User: The target is a bacterial DUF4313 domain-containing protein: MDITFAIVRAENADYLCHHANGIYVDVSNPMRTFVAGEDKFRLIEPDRSLERKEYRFRGQNCYLVPRFYANGWLALLLQSVEDESEYIVLSVNLEEMDALGLPDRTFIDVNHYPDAMAFLSANGLATDSGYKRRSGFVEYPMVMLNLALIYQHFPKTFQEADIDCF
The starting design is a nanobody: EVQLVESGGGLVQAGGSLRLSCAASGFTVSNENMDWYRQAPGKQRVVVASILSDGTTNYSNSVKGRFTISRDNAKNTVYLQMNSLKPEDTAVYYCAAFLIDIETLEHYYYWGQGTQVTVSS

Predicted complex (target, then binder):
Amino acid sequence: MDITFAIVRAENADYLCHHANGIYVDVSNPMRTFVAGEDKFRLIEPDRSLERKEYRFRGQNCYLVPRFYANGWLALLLQSVEDESEYIVLSVNLEEMDALGLPDRTFIDVNHYPDAMAFLSANGLATDSGYKRRSGFVEYPMVMLNLALIYQHFPKTFQEADIDCF
Amino acid sequence: EVQLVESGGGLVQAGGSLRLSCAASGFTVSNENMDWYRQAPGKQRVVVASILSDGTTNYSNSVKGRFTISRDNAKNTVYLQMNSLKPEDTAVYYCAAFLIDIETLEHYYYWGQGTQVTVSS
């Protein structure tokens, strides 16, 4: 049985889902399912142009480059368009993310990038979960990632081949 | 190689002052969040002061108004000025930095060896 990713649109929201045999399960919420022939939803074809979508951050044009930490959770990198060897990392991997087990969560490095939360929100990439983790005197906010949007920033070859990352 | 080297600890009477230094190498202190922690005997290591990359400072309630964190960017050094010292300030004081490793994308705490501060009554 092959498991694939799909983007499901229902009630004006997009969900990244695992799909098998006509059943779509939200990657972010295993209790949210969409059954072909029973539920109302659409399948949305990934937008290939998002792989190279340019964002504006701190006066620079950047690509969003999602990566994975060794524990399998998401890292959010911005790569400079003008110098593709330059990256910044907007996320921070705090150890307690393993205990939460939520694939759409990451902490944001507001220490180095105090404007990162506004950037993510304005671009529809993440929302503030309201949960924060303190390290030293810095409170790092946890966000809920828009996985349906972020998935479309991975290369097509990744999207077709590697389902273990979610 | 990241290194943090604390100095300036010692024995002091209650009400006295000490200035701790943390010389850093392998990274630029002004780009990072730099912390002072302390560990009293039999207790967990706790943060007492922090200076963020933007220069913002923070203090635990137990030291606020008595301790001042600062840095000298030309010397790549962080300081902790400790005034009005109390016996309960007796601890090993550690300099710490929470630094990214770009190859793994992980942040790690790096610690100095610690410097002993003993406040007698």
């Amino acid at each position: 049985m092959d498991i694939t990713f799909a983007i499901v649109r229902a009630e004006n929201a997009d969900y990244l889902c695992h799909h098998a045999n006509g059943i779509y399960v939200d990657v972010s919420n295993p209790m949210r399912t969409f059954v072909a022939g029973e539920d109302k939803f659409r399948l949305i074809e990934p937008d290939r142009s998002l792989e190279r979508k340019e964002y504006r951050f701190r006066g620079q044009n950047c690509y969003l480059v999602p990566r994975f930490y060794a524990n399998g959770w998401l890292a959010l990198l911005l790569q400079s368009v003008e110098d593709e060897s330059e990256y910044i990392v907007l996320s921070v991997n705090l150890e307690e993310m393993d205990a939460l087990g939520l694939p759409d969560r990451t902490f944001i490095d507001v220490n180095h990038y105090p404007d990162a939360m506004a950037f993510l929100s304005a671009n529809g990439l993440a929302t503030d979960s309201g949960y924060k983790r303190r390290s030293g005197f810095v409170e790092y906010p946890m966000v809920m990632l828009n996985l349906a949007l972020i998935y479309q920033h991975f290369p097509k070859t990744f999207q077709e081949a590697d389902i273990d990352c979610f | 190689e990241v290194q943090l080297v604390e100095s300036g600890g010692g024995l002091v009477q209650a009400g006295g002052s000490l200035r701790l230094s943390c010389a850093a190498s392998g990274f630029t202190v002004s780009n990072e969040n730099m912390d002072w922690y302390r560990q009293a005997p039999g207790k967990q290591r706790v943060v007492v002061a922090s200076i963020l990359s933007d220069g913002t400072t923070n203090y635990s309630n137990s030291v606020k108004g008595r301790f001042t964190i600062s840095r000298d960017n030309a010397k790549n050094t962080v300081y902790l000025q400790m005034n009005s010292l109390k016996p309960e300030d007796t601890a090993v004081y550690y300099c710490a930095a929470f630094l990214i490793d770009i190859e793994t994308l992980e942040h790690y705490y790096y610690w100095g060896q610690g410097t002993q501060v003993t406040v007698s009554s």
How does it sit on the target?

Reply: Its CDR3 loop lies across the target's strands. Numbering sequentially along each chain, binder Leu105 rests on target Arg67, Tyr69 and Leu77, binder Glu106 on target Tyr69 and Asn93, and binder Phe98, Ile100 and His107 around target Val89 and Val92. Binder Val47, Ser50 and Asn58 gather at target Phe137, while binder Glu32 hydrogen-bonds to target His112. All structures and outcomes here are computed predictions, not measurements.

User: In the first trial, which direction does binding move with N58M/H107W?

Reply: Sharply downward, in the prediction. Binder Asn58 in CDR2 starts against target Phe137, and binder His107 against target Val92. Both replacements are bulkier and may crowd those sites, but the variant cannot be placed reliably, and neither can be blamed alone.

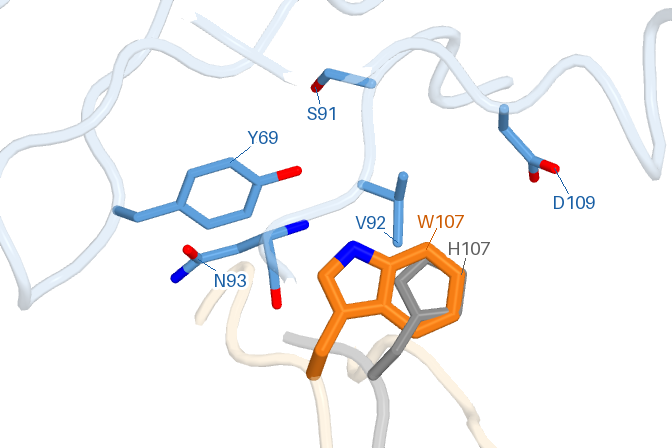
H107W beside target Tyr69, Val92 and Asp109, with the old side chain gray, the new one orange and target residues blue. These views use one predicted model apiece and draw its polar contacts as dashes; only those that persist from model to model count as bonds in the text.

User: If we make N33D, do we lose affinity?

Reply: Yes, predicted affinity falls steeply. Binder Asn33 in CDR1 only grazes target Asn111 and Val138, yet with aspartate no clear binding mode emerges. The shape hardly changes, so the negative charge is a plausible cause.

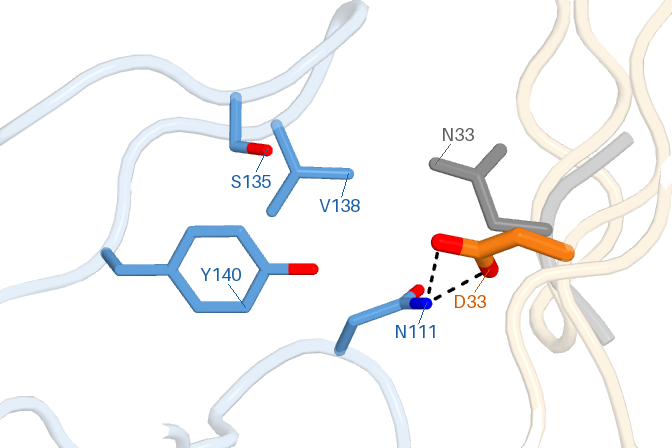
N33D with target Asn111, Ser135, Val138 and Tyr140.

User: Would the binder bind better or worse after E32S/N58Y?

Reply: Much worse, as modelled. Serine is probably too short to keep binder Glu32's hydrogen bond to target His112, and tyrosine needs more room than asparagine beside target Phe137. The variant's placement is uncertain, and either change could be responsible.

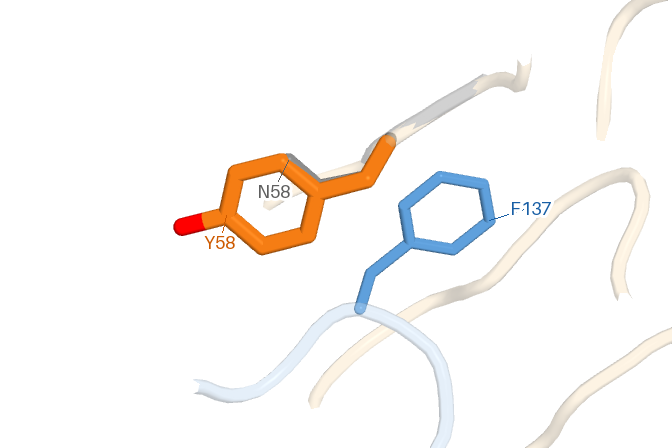
N58Y near target Phe137, with the variant laid onto the earlier design's pose.

User: Is Y108P harmful or helpful to the complex?

Reply: Harmful, by prediction. Binder Tyr108 has no consistent contact with the target and the variant docks ambiguously, so contacts do not explain this. Proline restricts the backbone and may distort CDR3.

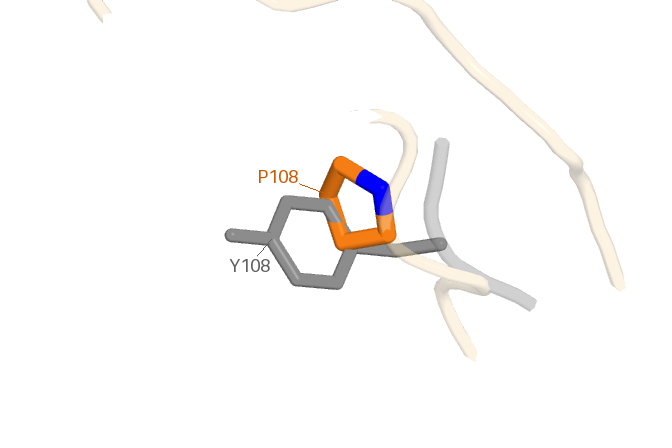
Y108P, with no target residue close enough to draw.

User: Gain, loss or no change from S53I/I100R?

Reply: A predicted gain. Binder Ser53 in CDR2 merely brushes target Asn111, whereas isoleucine settles against target Asn111 and His112. Binder Arg100 keeps the old contact with target Val89, presumably through its hydrocarbon stem. The added packing may help, though this trial does not separate the substitutions. Both carry forward in the best design so far.

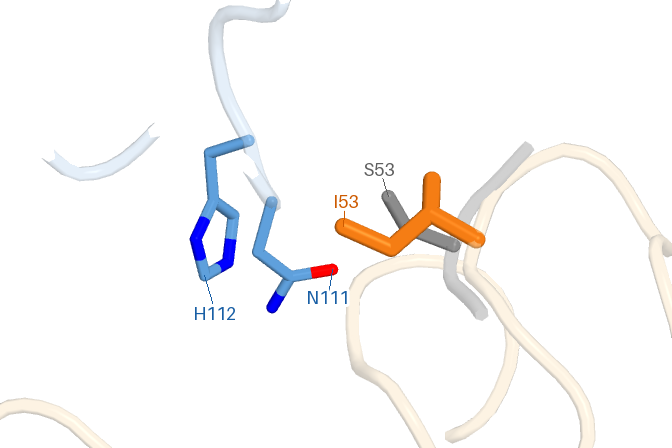
S53I with target Asn111 and His112.

User: Which direction does binding move when H107F is added?

Reply: Far downward, as computed. Binder His107 leans on target Val92, and with phenylalanine the nanobody finds no dependable position. A nonpolar ring would seem to suit valine, so that contact offers no explanation.

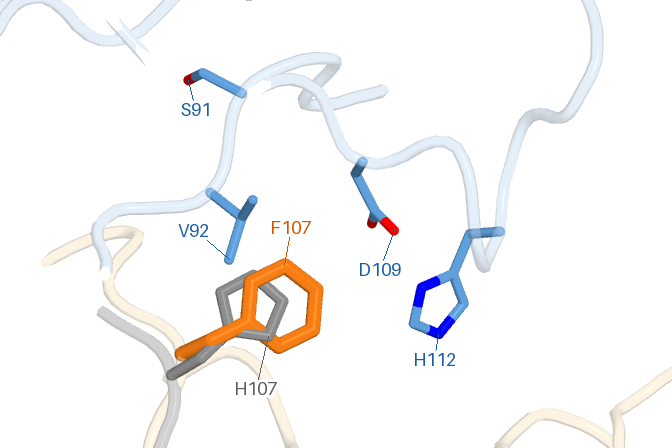
H107F with target Ser91, Val92, Asp109 and His112.

User: If we make I53S/E106R, do we lose affinity?

Reply: Yes, expected affinity drops heavily, and the docking becomes uncertain. Serine withdraws the bulk that binder Ile53 sets against target Asn111 and His112. Binder Glu106 lies on target Tyr69 and hydrogen-bonds to target Asn93 and the Ala70 backbone. Arginine, a donor of opposite charge, probably cannot fill that role, but either substitution may contribute.

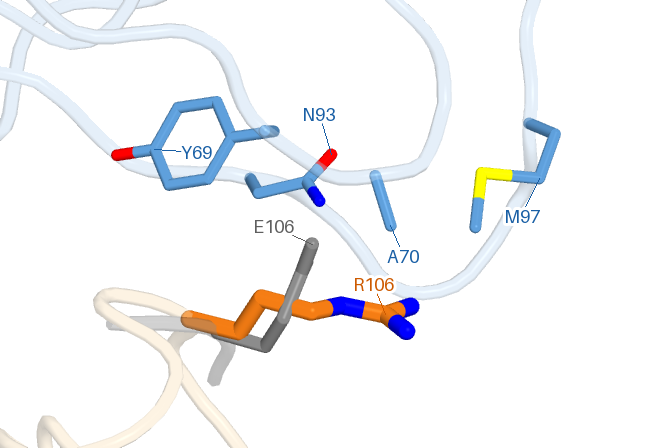
E106R with target Tyr69, Ala70, Asn93 and Met97.

User: Would the binder bind better or worse after N58H/F98K?

Reply: Better, according to the prediction. Binder His58 stays against target Phe137. Binder Lys98 gives up phenylalanine's packing on target Val92 and Leu94 and only skims target Ser135.

Elsewhere, binder Arg100 gains a salt bridge to target Asp109 and a hydrogen bond to the target's Ser91 backbone, and binder Leu52 meets target Phe137. Binder Val47 leaves target Gly136 and Phe137, and binder His107 eases off target Val92. This suggests a favorable resettling of the interface, which cannot be credited to either substitution alone. Both join the best design so far.

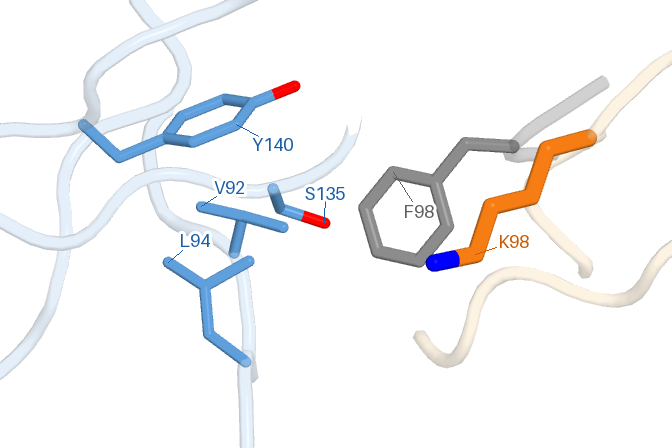
F98K with target Val92, Leu94, Ser135 and Tyr140.

User: Is L52Y/H58V harmful or helpful?

Reply: Very harmful, as modelled. Binder Leu52 and His58 both touch target Phe137. Enlarging one while shortening the other may spoil the fit around that ring, though the variant's structure is too uncertain to tell.

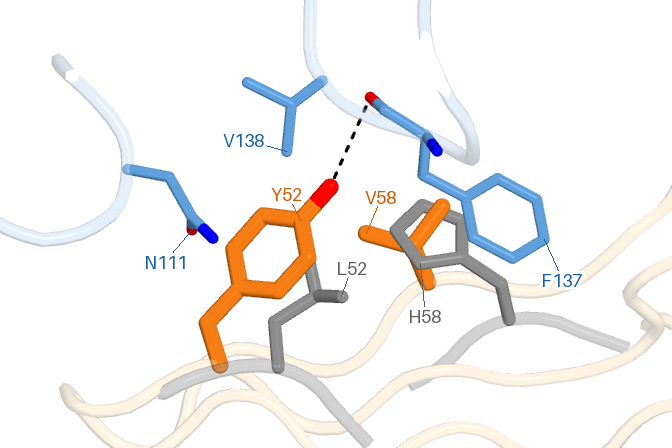
L52Y/H58V with target Asn111, Phe137 and Val138.

User: Gain, loss or no change from R100E/I102V?

Reply: A predicted loss. Binder Glu100 still touches target Val89, but loses the bond to target Ser91 and puts a negative charge beside target Asp109, where the salt bridge was. Binder Val102 keeps isoleucine's contact with target Tyr87 and adds a backbone hydrogen bond to target Arg67, while binder Glu106 lets go of target Tyr69 and Asn93. Charge repulsion is a likely contributor, although it is not isolated here.

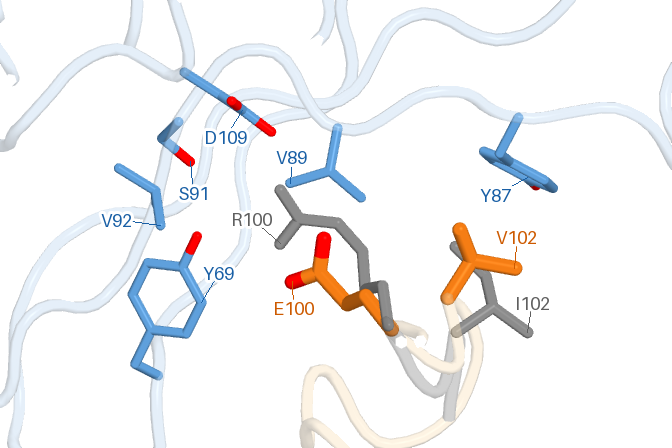
R100E/I102V with target Tyr87, Val89, Ser91 and Asp109.

User: Which direction does binding move with L105W/E106V?

Reply: Steeply downward in the prediction, with no trustworthy placement. Tryptophan may overfill binder Leu105's site among target Arg67, Tyr69 and Leu77, and a valine side chain cannot reproduce binder Glu106's hydrogen bond to target Asn93.

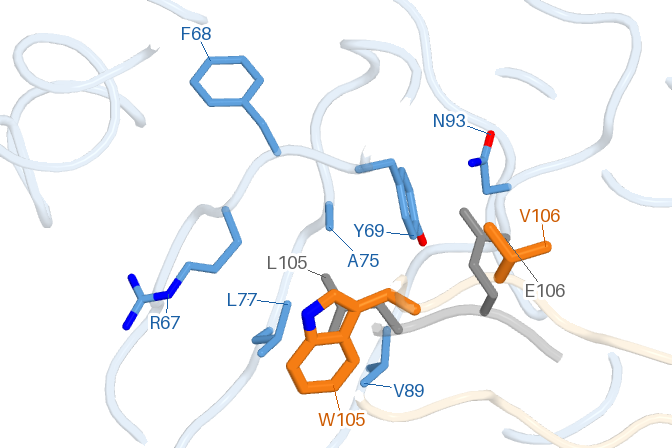
L105W/E106V with target Arg67, Tyr69, Leu77 and Asn93.

User: If we make L105Y, do we lose affinity?

Reply: Yes, computed affinity falls. Binder Tyr105 still lies against target Arg67 and Leu77, and even hydrogen-bonds to that arginine, but it loses leucine's contact with target Tyr69. Leucine's fit seems to be worth more than the new polar bond.

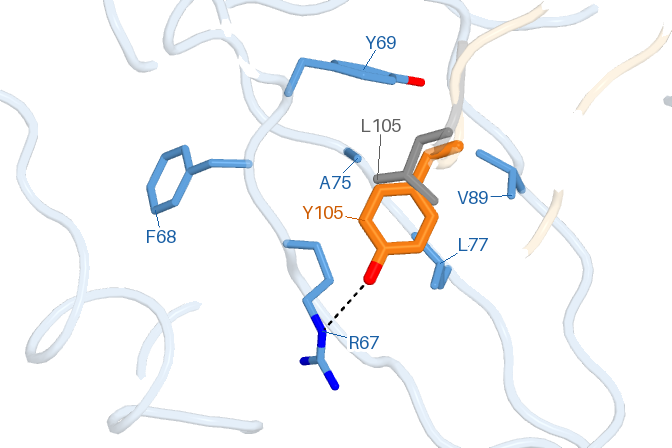
L105Y with target Arg67, Tyr69 and Leu77.

User: Would the binder bind better or worse after N33Y/L52N?

Reply: Far worse, the prediction says, and its position is unresolved. In the best design so far, binder Asn33 hydrogen-bonds to target Asn111, and binder Leu52 rests on target Phe137. Tyrosine may be too large for the first role and asparagine too polar for the second.

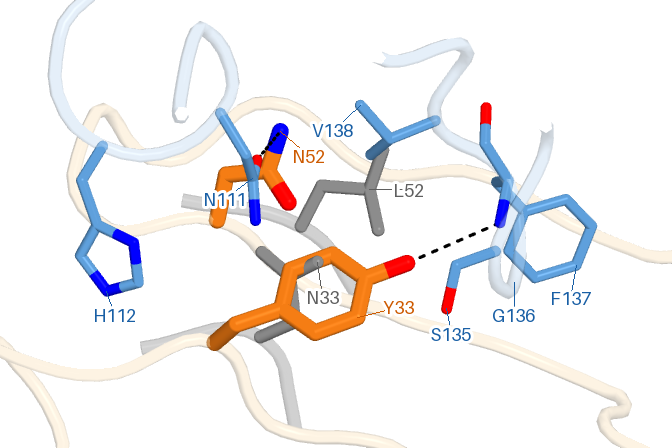
N33Y/L52N with target Asn111, His112, Phe137 and Val138.

User: Is Y109D harmful or helpful?

Reply: Strongly harmful, as computed. At this stage neither tyrosine nor aspartate at binder position 109 keeps a contact with the target, so the effect looks indirect. Binder Glu106 loses its packing on target Tyr69 and Asn93 and approaches the like-charged target Glu95, while binder Ile102 gains a backbone hydrogen bond to target Arg67. The tyrosine may help hold CDR3 in shape.

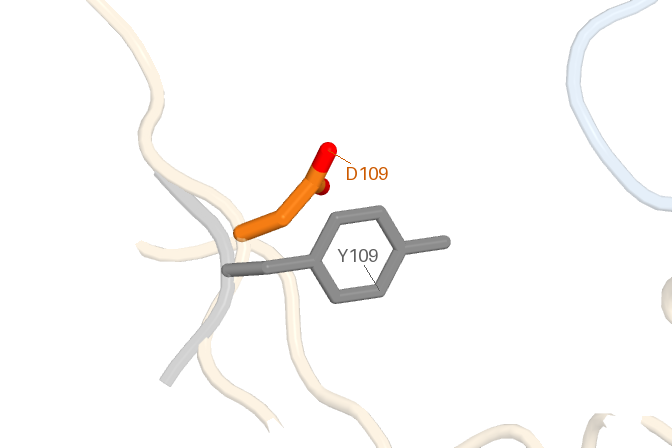
Y109D, with no target residue near enough to show.

User: Gain, loss or no change from H107F on the best design so far?

Reply: A gain, as predicted. Binder His107 now only brushes target Val92, Asp109 and His112, whereas phenylalanine sits against target Val92 and His112, and it is carried forward. The same substitution fares far worse before N58H/F98K, the only difference between the two backgrounds. That pair may reposition the loop so that the larger ring fits.

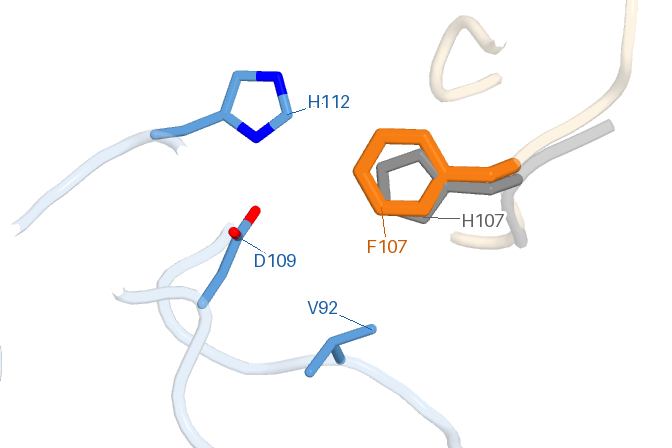
H107F with target Val92, Asp109 and His112.

User: Which direction does binding move with R100I?

Reply: Downward, as modelled. Binder Ile100 retains the contact with target Val89 but forfeits the salt bridge to target Asp109 and the bond to the target's Ser91 backbone. Binder Glu106 also releases target Tyr69 and Asn93, although binder Ile102 gains a backbone bond to target Arg67. This lone reversion shows that arginine contributes to the prediction, probably through its charged tip.

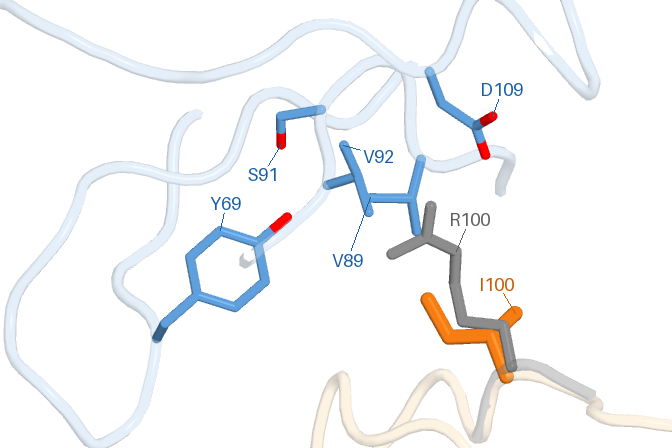
R100I with target Val89, Ser91 and Asp109.

User: If we make I53Q, do we lose affinity?

Reply: Yes, predicted affinity falls. Binder Gln53 makes only glancing contact with target Asn111 and His112, where isoleucine sits closely, and binder Leu52 slips off target Phe137. A branched nonpolar side chain appears to seat CDR2 better, even against polar neighbors.

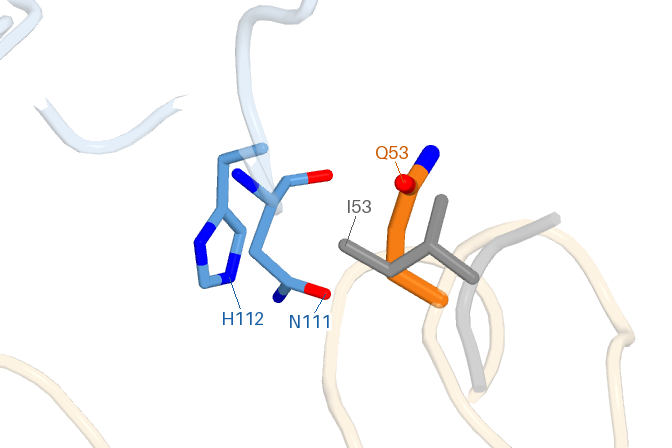
I53Q with target Asn111 and His112.

User: Which design is best overall?

Reply: The one carrying S53I/N58H/F98K/I100R/H107F: EVQLVESGGGLVQAGGSLRLSCAASGFTVSNENMDWYRQAPGKQRVVVASILIDGTTHYSNSVKGRFTISRDNAKNTVYLQMNSLKPEDTAVYYCAAKLRDIETLEFYYYWGQGTQVTVSS
It is predicted to bind far better than the starting design, and its interface is modelled with confidence.

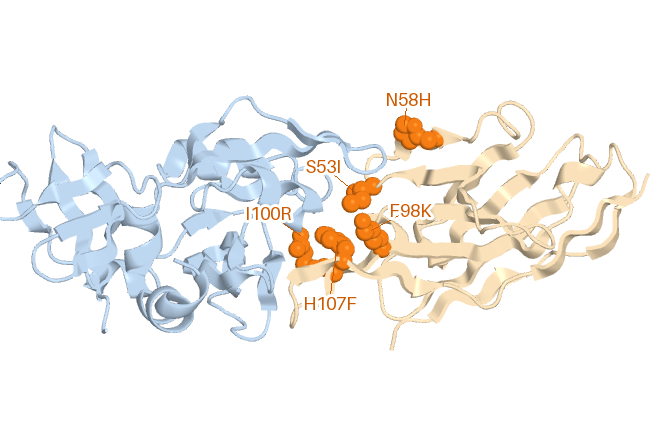
The whole final complex, with the target pale blue, the binder pale orange and the side chains that differ from the start as orange spheres.

User: What does this target want from a binder?

Reply: In CDR3, the predictions favor arginine at 100, which lies on target Val89 and reaches target Ser91 and Asp109. They favor leucine at 105 among target Arg67, Tyr69 and Leu77, and keeping glutamate at 106 against target Tyr69 and Asn93, contacts that several weaker variants lose. Binder Ile102 covers target Tyr87. Phenylalanine at 107 suits target Val92 and His112, but only in the background with binder His58 and Lys98.

In CDR2, they favor nonpolar packing from Ile53 on target Asn111 and His112, with binder Ser50, Leu52 and His58 around target Phe137. In CDR1, Glu32 and Asn33 supply hydrogen bonds to target His112 and Asn111, respectively. The preferences at binder positions 32, 52, 58, 98, 102 and 106 are less certain because they come only from paired substitutions, and position 50 is untested.

The predictions disfavor negative charge at binder positions 33 and 109, and probably at 100, along with large aromatic rings at 105, glutamine at 53 and proline at 108. They also favor keeping binder Tyr108 and Tyr109, which may support CDR3 even without steady contacts of their own.